An arginine just one residue in from the N-terminus marked this site on bacterial RNA polymerase subunit sigma-54. It sat on a strand beside a helix whose small alanines were flanked by charged and polar side chains. The binder was a nanobody, numbered here sequentially along its chain. All structures were computed, and every effect on binding was judged from a predicted interface rather than measured.

Target sequence: MRIPLEVTFRHMEPSAAAEARIAEKVAKLEQFFSQLTRCHVIVEAPHEHNRQGKLFQVSIDLTVPGGELLVTRGHNHQSHAHEDLYVAIRDAFDAAKRRLEDYARQQRGDVKQHAQPQVGARVDELEPE

Starting nanobody: QVQLQESGGGLVQPGGSLRLSCTASESTSNFLITGWYRQISGKERELVARIFYSDGSTDYSDSVKGRFTITRDNTKNTVYLQMNSLKRGDTAVYYCNAYRLVSSYVDQIWGQGTQVTVSS

The predicted pose of the binder on its target:
């Protein structure tokens, strides 16, 4: 089985190491949720002209039956940039897993949960330090 | 065309040991995860052990911790599963599995499986 994966780097050079780490995370998601059909990841480095550009941001667009799930997380502890990038990747994929867990539960019609909207992209809350 | 070739299965007495090998037909430079799964008769396939190429970390199922060890030999494109203190409940078909990055997709590969039988 194959999952299309596109990784886009913004405000930084492409990183083979980061791409491999992202692909590993995608493989772990597929092991958890086999109906995942496509993944697009955007990695954006800190950008000095943007107030939000002090953070690495990782956006994940997951294609599943019935639509797409979007997750965005940012991270900056003013540490080494290499460590900040991999923390942002980890945090975004942890959030992606939680979003897939919720999606899978809703598809199964799991018992009498409080009804809640599940459609659409989440209004993002950046993870502070 | 990457293929995974398993070997080392067989019949062993309780308390005995076996070492399974999984050899890739090509370089493993684009591999992400290699692991062992098993299918006990009448049950779904379950994770036994896996190794992550990025940092060499490993995961084990609780049922095999302390008894089984997964290791990697990059010079031979081979992953090993050392199985010690085998129990009758370890009887299963053992499958090698790998994930790799190919161009613009994540690719999953399975081996054909090797039978391990623990019986006296």
């Amino acid at each position: 089985m194959r999952i299309p994966l596109e990784v886009t780097f913004r405000h930084m050079e492409p990183s083979a190491a980061a791409e491999a780490r992202i692909a590993e995370k995608v493989a772990k998601l597929e092991q958890f949720f086999s109906q995942l059909t496509r993944c697009h990841v955007i990695v954006e480095a800190p950008h000095e002209h943007n107030r939000q550009g002090k953070l690495f941001q990782v956006s994940i667009d997951l294609t599943v039956p019935g639509g797409e799930l979007l997750v965005t997380r940012g991270h900056n502890h003013q540490s080494h940039a290499h460590e900040d990038l991999y923390v942002a990747i980890r945090d975004a994929f942890d959030a992606a897993k939680r979003r897939l867990e919720d999606y899978a539960r809703q598809q199964r019609g799991d018992v009498k949960q409080h009804a809640q909207p599940q459609v659409g992209a989440r209004v993002d809350e950046l993870e502070p330090e | 065309q990457v293929q995974l070739q398993e070997s080392g299965g067989g019949l062993v007495q309780p308390g005995g040991s076996l070492r399974l090998s999984c050899t890739a037909s090509e370089s493993t430079s684009n591999f992400l995860i290699t692991g062992w799964y098993r299918q006990i008769s009448g049950k779904e396939r379950e994770l036994v052990a896996r190794i992550f190429y990025s940092d060499g970390s490993t995961d084990y199922s609780d049922s095999v911790k302390g008894r089984f060890t997964i290791t990697r030999d990059n010079t031979k494109n081979t992953v090993y599963l050392q199985m010690n203190s085998l129990k009758r409940g370890d009887t299963a078909v053992y499958y090698c599995n790998a994930y790799r990055l190919v161009s613009s997709y994540v690719d999953q590969i399975w081996g054909q499986g090797t039978q391990v039988t623990v019986s006296s």

In the starting model, the binder's CDR3 ran along the target strand, with Ser104, Val106 and Gln108 making backbone hydrogen bonds to target Leu5, Ile3 and Met1. Side chains from all three CDRs met the helix. This design was the first running best.

The first mutant combined Asp55→Glu and Tyr99→Val, and its predicted binding was weaker. The model could not place it with confidence. Binder Asp55 had made no steady contact, whereas Tyr99 had lain against target Ala27, Glu30 and Gln31 and hydrogen-bonded to Glu30. Valine lacks that reach and hydroxyl, making it the likelier culprit.

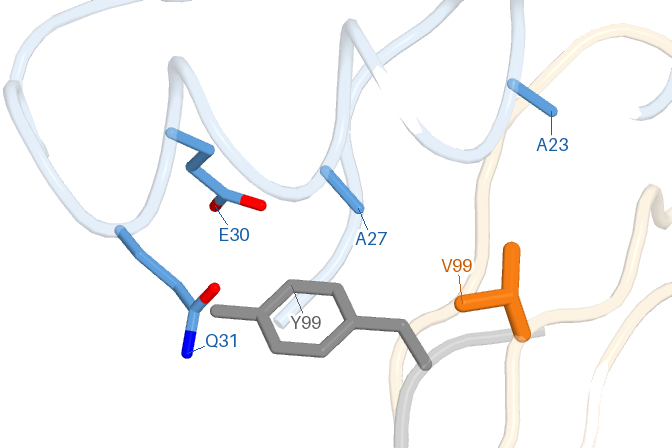
Tyr99→Val near target Ala23, Ala27, Glu30 and Gln31, with the old side chain gray, the new one orange and target residues blue. In every panel, a dashed line is a polar contact in that particular model; a bond that most other predictions lack is treated as absent in the text.

Ile33→Tyr with Arg50→Ser came out behind in the prediction. The binder's CDR1 isoleucine had rested on target Glu24, Ala27 and Lys28, while its CDR2 arginine hydrogen-bonded to Gln31. The pose became uncertain, perhaps because removing like charge near Lys28 could not offset a lost bond or a bulkier ring.

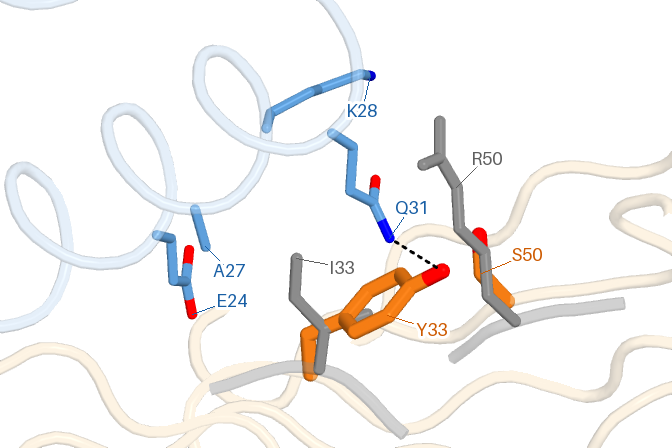
Ile33→Tyr and Arg50→Ser beside target Glu24, Ala27, Lys28 and Gln31.

With Ile33→Val and Asp107→Leu, predicted binding was much weaker. No reliable pose emerged. Valine offered the helix less surface, and leucine could not reproduce the salt bridge from binder Asp107 to target Arg2, so either change could have contributed.

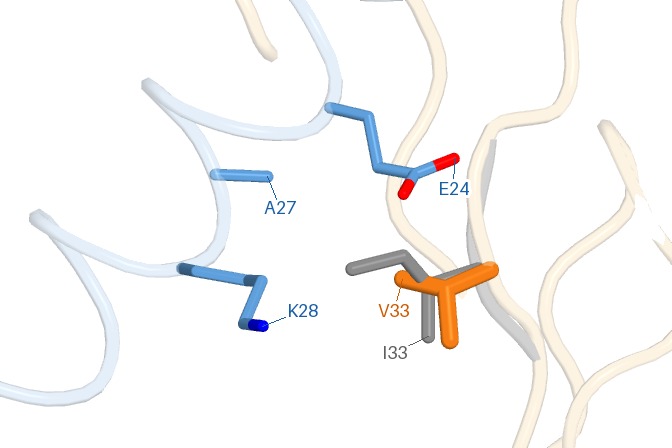
Ile33→Val overlaid on the earlier pose, with target Glu24, Ala27 and Lys28.

Ile33→Glu and Val106→Met together fell far behind in the prediction. Binder Val106 had nestled against target Ala23, Val26 and Ala27, where a longer methionine might not fit. The glutamate also put charge into a nonpolar contact near target Glu24, and the complex was left unresolved.

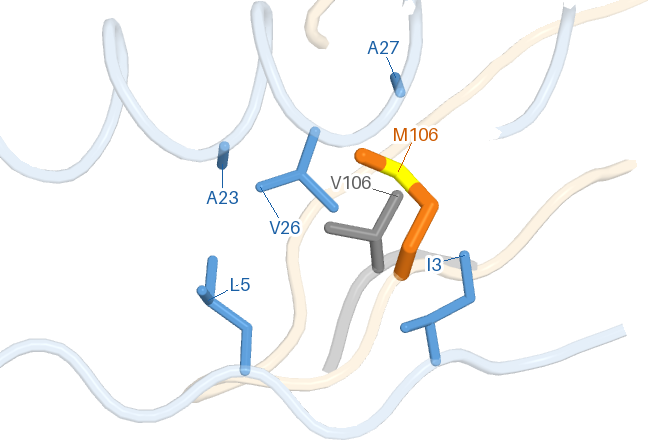
Val106→Met overlaid on the earlier pose, among target Ile3, Leu5, Ala23, Val26 and Ala27.

Pairing Ile33→Gln with Gln108→Arg weakened predicted binding. The model found no dependable placement. Binder Gln108 had bonded to target Met1 through its backbone, which arginine could in principle also do, so the more polar side chain facing the helix at 33 was a plausible cause.

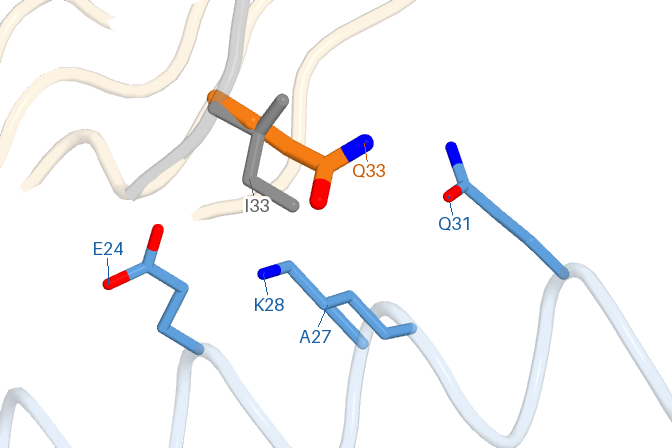
Ile33→Gln beside target Glu24, Ala27, Lys28 and Gln31.

For Phe52→Tyr with Leu101→Lys, the prediction was far weaker binding. Binder Phe52 had covered target Glu24 and Lys28, and Leu101 had touched Ala23. Both changes added polarity to these contacts, which may explain why the pose could no longer be trusted.

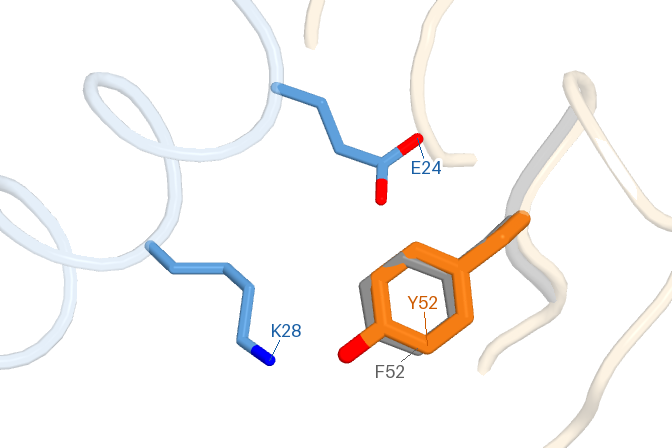
Phe52→Tyr overlaid on the earlier pose, with target Glu24 and Lys28.

Ser104→Arg with Asp107→Glu came out far ahead in the prediction, and both changes entered the running best. Binder residue 104 kept its backbone bond to target Leu5, and Glu107 kept the packing and salt bridge with Arg2. The longer acid may have met the arginine more comfortably, but these unchanged contacts did not explain the gain.

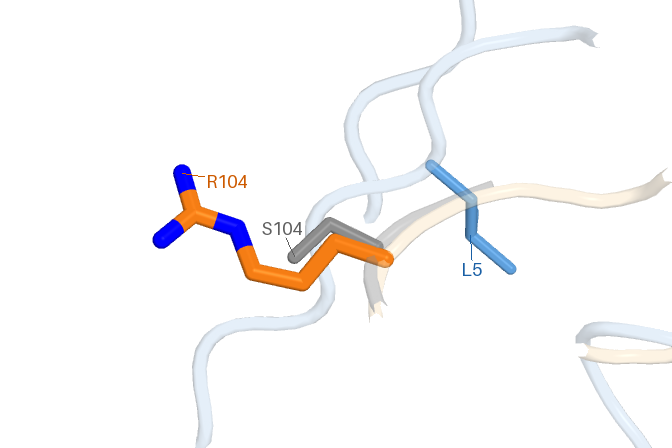
Ser104→Arg next to target Leu5.

On that background, Ser54→Pro and Val106→Phe made predicted binding much weaker. Proline removed the CDR2 hydroxyl available to target Glu24. Phenylalanine probably crowded the space that valine had filled among target Leu5, Ala23, Val26 and Ala27. No convincing complex was modelled.

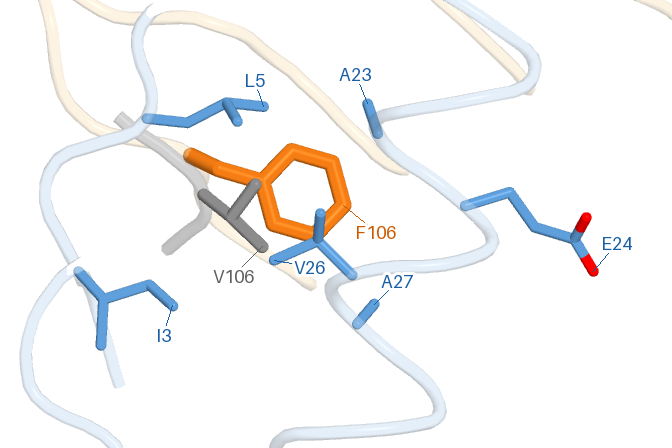
Val106→Phe among target Ile3, Leu5, Ala23, Glu24, Val26 and Ala27.

The mutant carrying Leu101→Ile and Tyr105→Arg landed far behind in the prediction. Its placement was uncertain. Binder Tyr105 had leaned on target Arg2 and Pro4, so arginine there would have traded a ring for likely repulsion. Isoleucine's earlier branching may also have disturbed the contact with target Ala23.

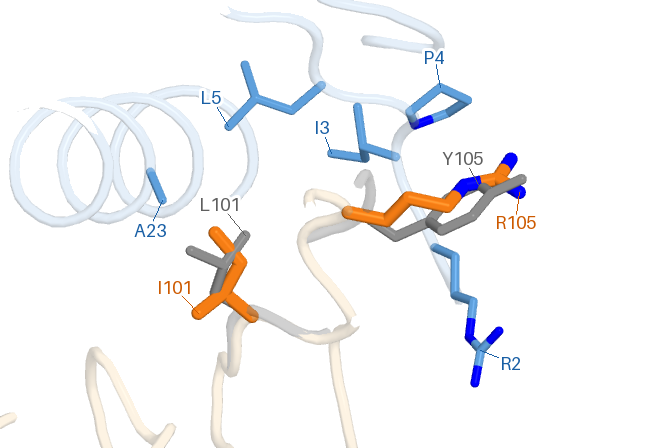
Tyr105→Arg and Leu101→Ile overlaid on the earlier pose, with target Arg2 through Leu5 and Ala23.

Predicted binding was weaker with Leu101→Phe and Arg104→Val. The binder's new phenylalanine reached beyond target Ala23 to Leu5 and Glu19, and Val104 retained the backbone bond to Leu5. However, binder Gln108 stopped packing against target Met1. Broader contact in one place may have come at the expense of the loop's fit elsewhere.

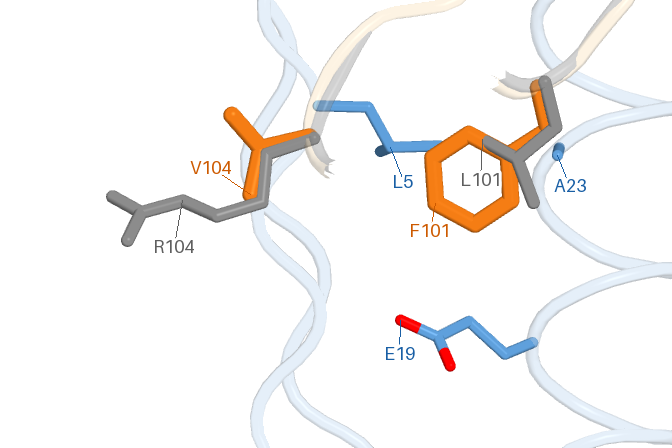
Leu101→Phe and Arg104→Val near target Leu5, Glu19 and Ala23.

Leu32→Lys plus Gln108→Tyr gave far weaker predicted binding. Binder Leu32 had sat against target Ala23 and Glu24, and Gln108 had both bonded to and packed against Met1. Lysine might have paired with Glu24, but no settled pose supported that, and the loss of nonpolar packing may have mattered more.

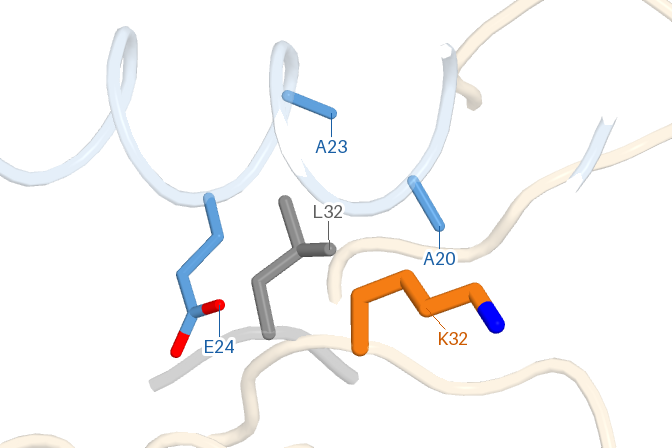
Leu32→Lys facing target Ala20, Ala23 and Glu24.

Leu32→Thr with Tyr99→Ser dropped far behind in the prediction. Both changes shortened binder side chains that had covered the helix, from target Ala23 to Gln31. Serine retained a hydroxyl but probably could not carry it as far as Glu30, and the model lost confidence in the arrangement.

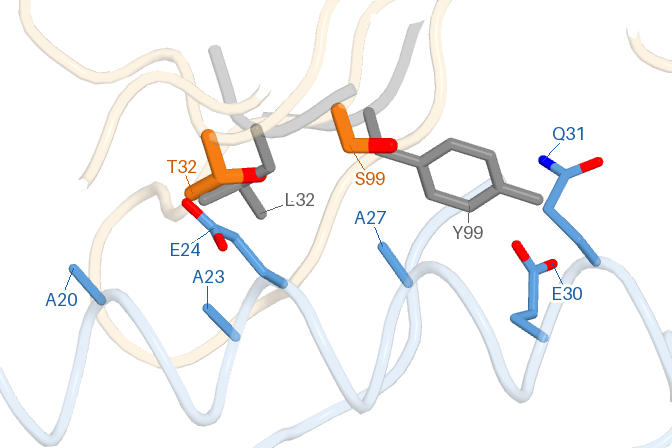
Leu32→Thr and Tyr99→Ser along target Ala20, Ala23, Glu24, Ala27, Glu30 and Gln31.

Thr34→Ala and Arg104→Gly strengthened predicted binding and were carried into the running best. Binder residue 34 made no steady target contact before or after, and Gly104 preserved the backbone bond to target Leu5. Binder Tyr105 gave up its contact with Pro4 and regained a hydrogen bond to Arg2 seen in the starting model. Glycine may have let the loop settle differently, though an indirect effect of alanine was also possible.

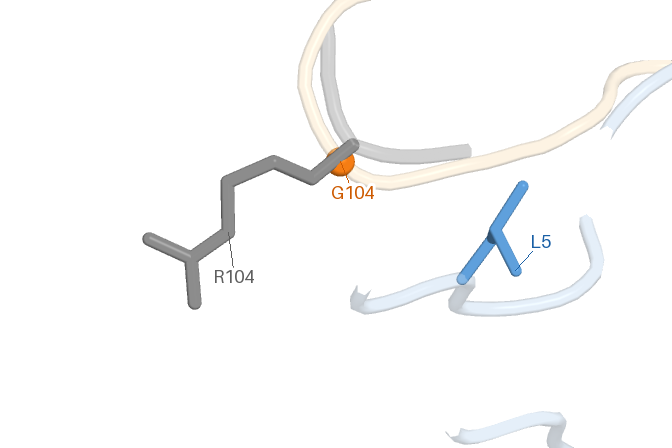
Arg104→Gly next to target Leu5.

With Arg50→Leu and Val106→Thr, the design came out far behind in the prediction. Leucine could not replace the hydrogen bond to target Gln31. Threonine resembled valine in shape but brought a hydroxyl toward nonpolar Leu5, Ala23 and Ala27. Either could have accounted for the unreliable pose.

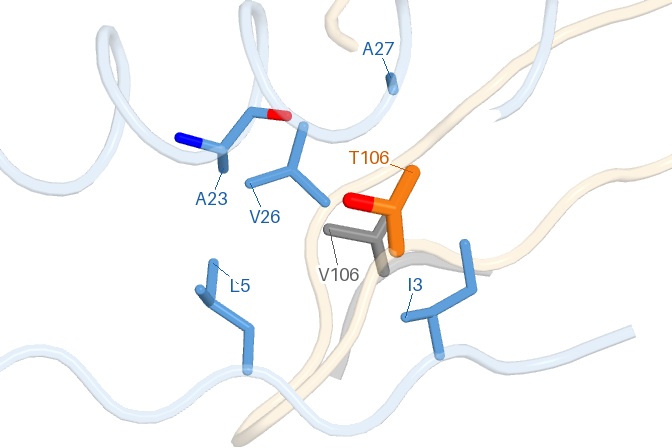
Val106→Thr overlaid on the earlier pose, among target Ile3, Leu5, Ala23, Val26 and Ala27.

Much weaker binding was predicted for Tyr99→Leu with Val106→Tyr. The binder lost the hydroxyl that had bonded to target Glu30 and gained a large ring where valine had fitted between strand and helix. Both plausibly hurt, and the model offered no secure placement.

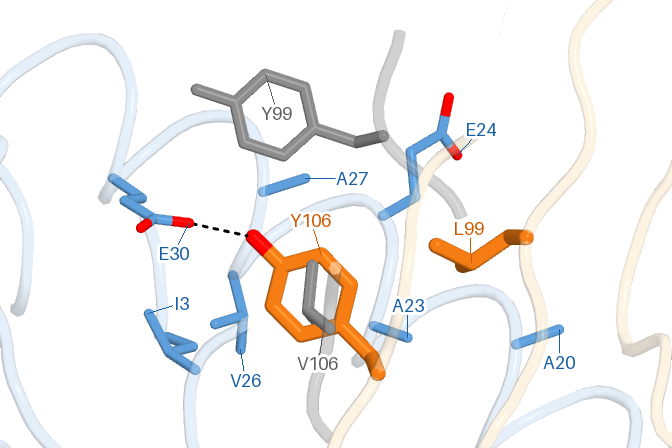
Val106→Tyr and Tyr99→Leu near target Ile3, Ala20, Ala23, Glu24, Val26, Ala27 and Glu30.

Ile33→Lys together with Gly104→Tyr trailed far behind in the prediction. Binder Ile33 had packed against target Ala27 and Lys28, so lysine risked like-charge repulsion. Position 104 had already accommodated a long arginine, pointing suspicion toward 33, although the uncertain pose left the tyrosine's effect unknown.

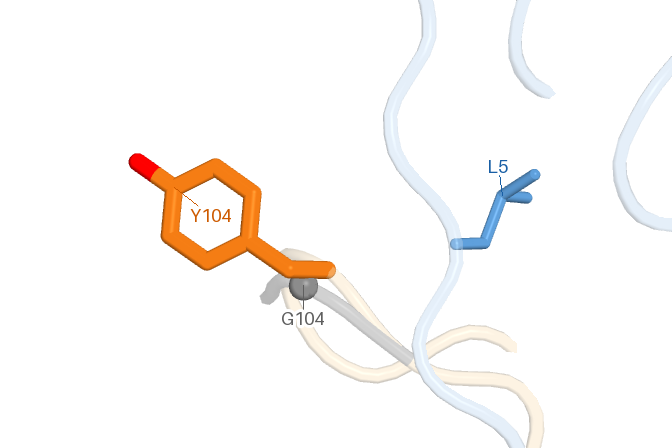
Gly104→Tyr overlaid on the earlier pose, next to target Leu5.

Tyr53→Trp with Ser54→Thr left predicted binding about the same, and neither change was kept. Binder Tyr53 had only grazed target Glu24, whereas Trp53 made a backbone hydrogen bond to it. Thr54 kept serine's bonds to Glu24, packed against Ala20, Arg21 and Glu24, and hydrogen-bonded to Arg21. Why these extra contacts brought no gain was unclear.

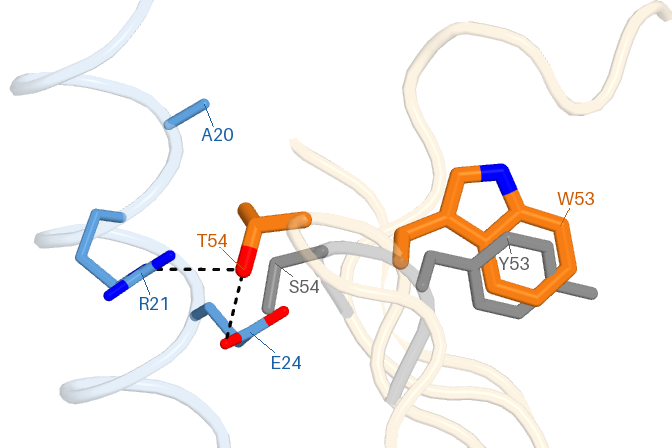
Ser54→Thr and Tyr53→Trp beside target Ala20, Arg21 and Glu24.

The best design overall carried Thr34→Ala, Ser104→Gly and Asp107→Glu. Its interface was confidently modelled, and its predicted binding was much stronger than that of the starting nanobody.

Final nanobody: QVQLQESGGGLVQPGGSLRLSCTASESTSNFLIAGWYRQISGKERELVARIFYSDGSTDYSDSVKGRFTITRDNTKNTVYLQMNSLKRGDTAVYYCNAYRLVSGYVEQIWGQGTQVTVSS

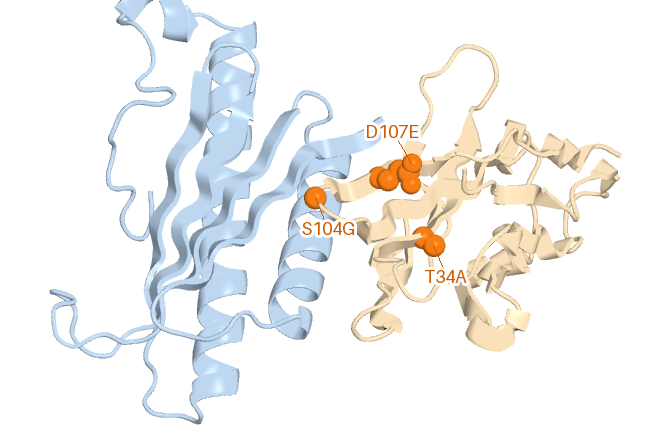
The final complex, with the target pale blue, the binder pale orange and side chains that differ from the start as orange spheres.

The predictions favored a CDR3 that paired with target Leu5, Ile3 and Met1 through the backbone of binder residues 104, 106 and 108. Binder 106 appeared to need a compact nonpolar side chain, since every mutant replacing its valine fell far behind. Target Arg2 was best served by an acid at 107 and tyrosine at 105. Position 104 kept its backbone bond with varied side chains, and the best design had glycine there.

Along the helix, the predictions favored nonpolar Leu32, Ile33, Phe52 and Leu101 from the binder over the stretch from target Ala23 to Lys28. Hydrogen bonds completed the surface, from binder Tyr99 to target Glu30, Tyr37 and Arg50 to Gln31, and Ser54 to Glu24.

Because changes always came in pairs, individual assignments remained inferences. The models argued against bulk or polarity at binder 106, replacing Ile33, shortening Tyr99, adding charge to the nonpolar contacts, and placing positive charge against target Arg2. Extra contacts alone did not ensure stronger predicted binding.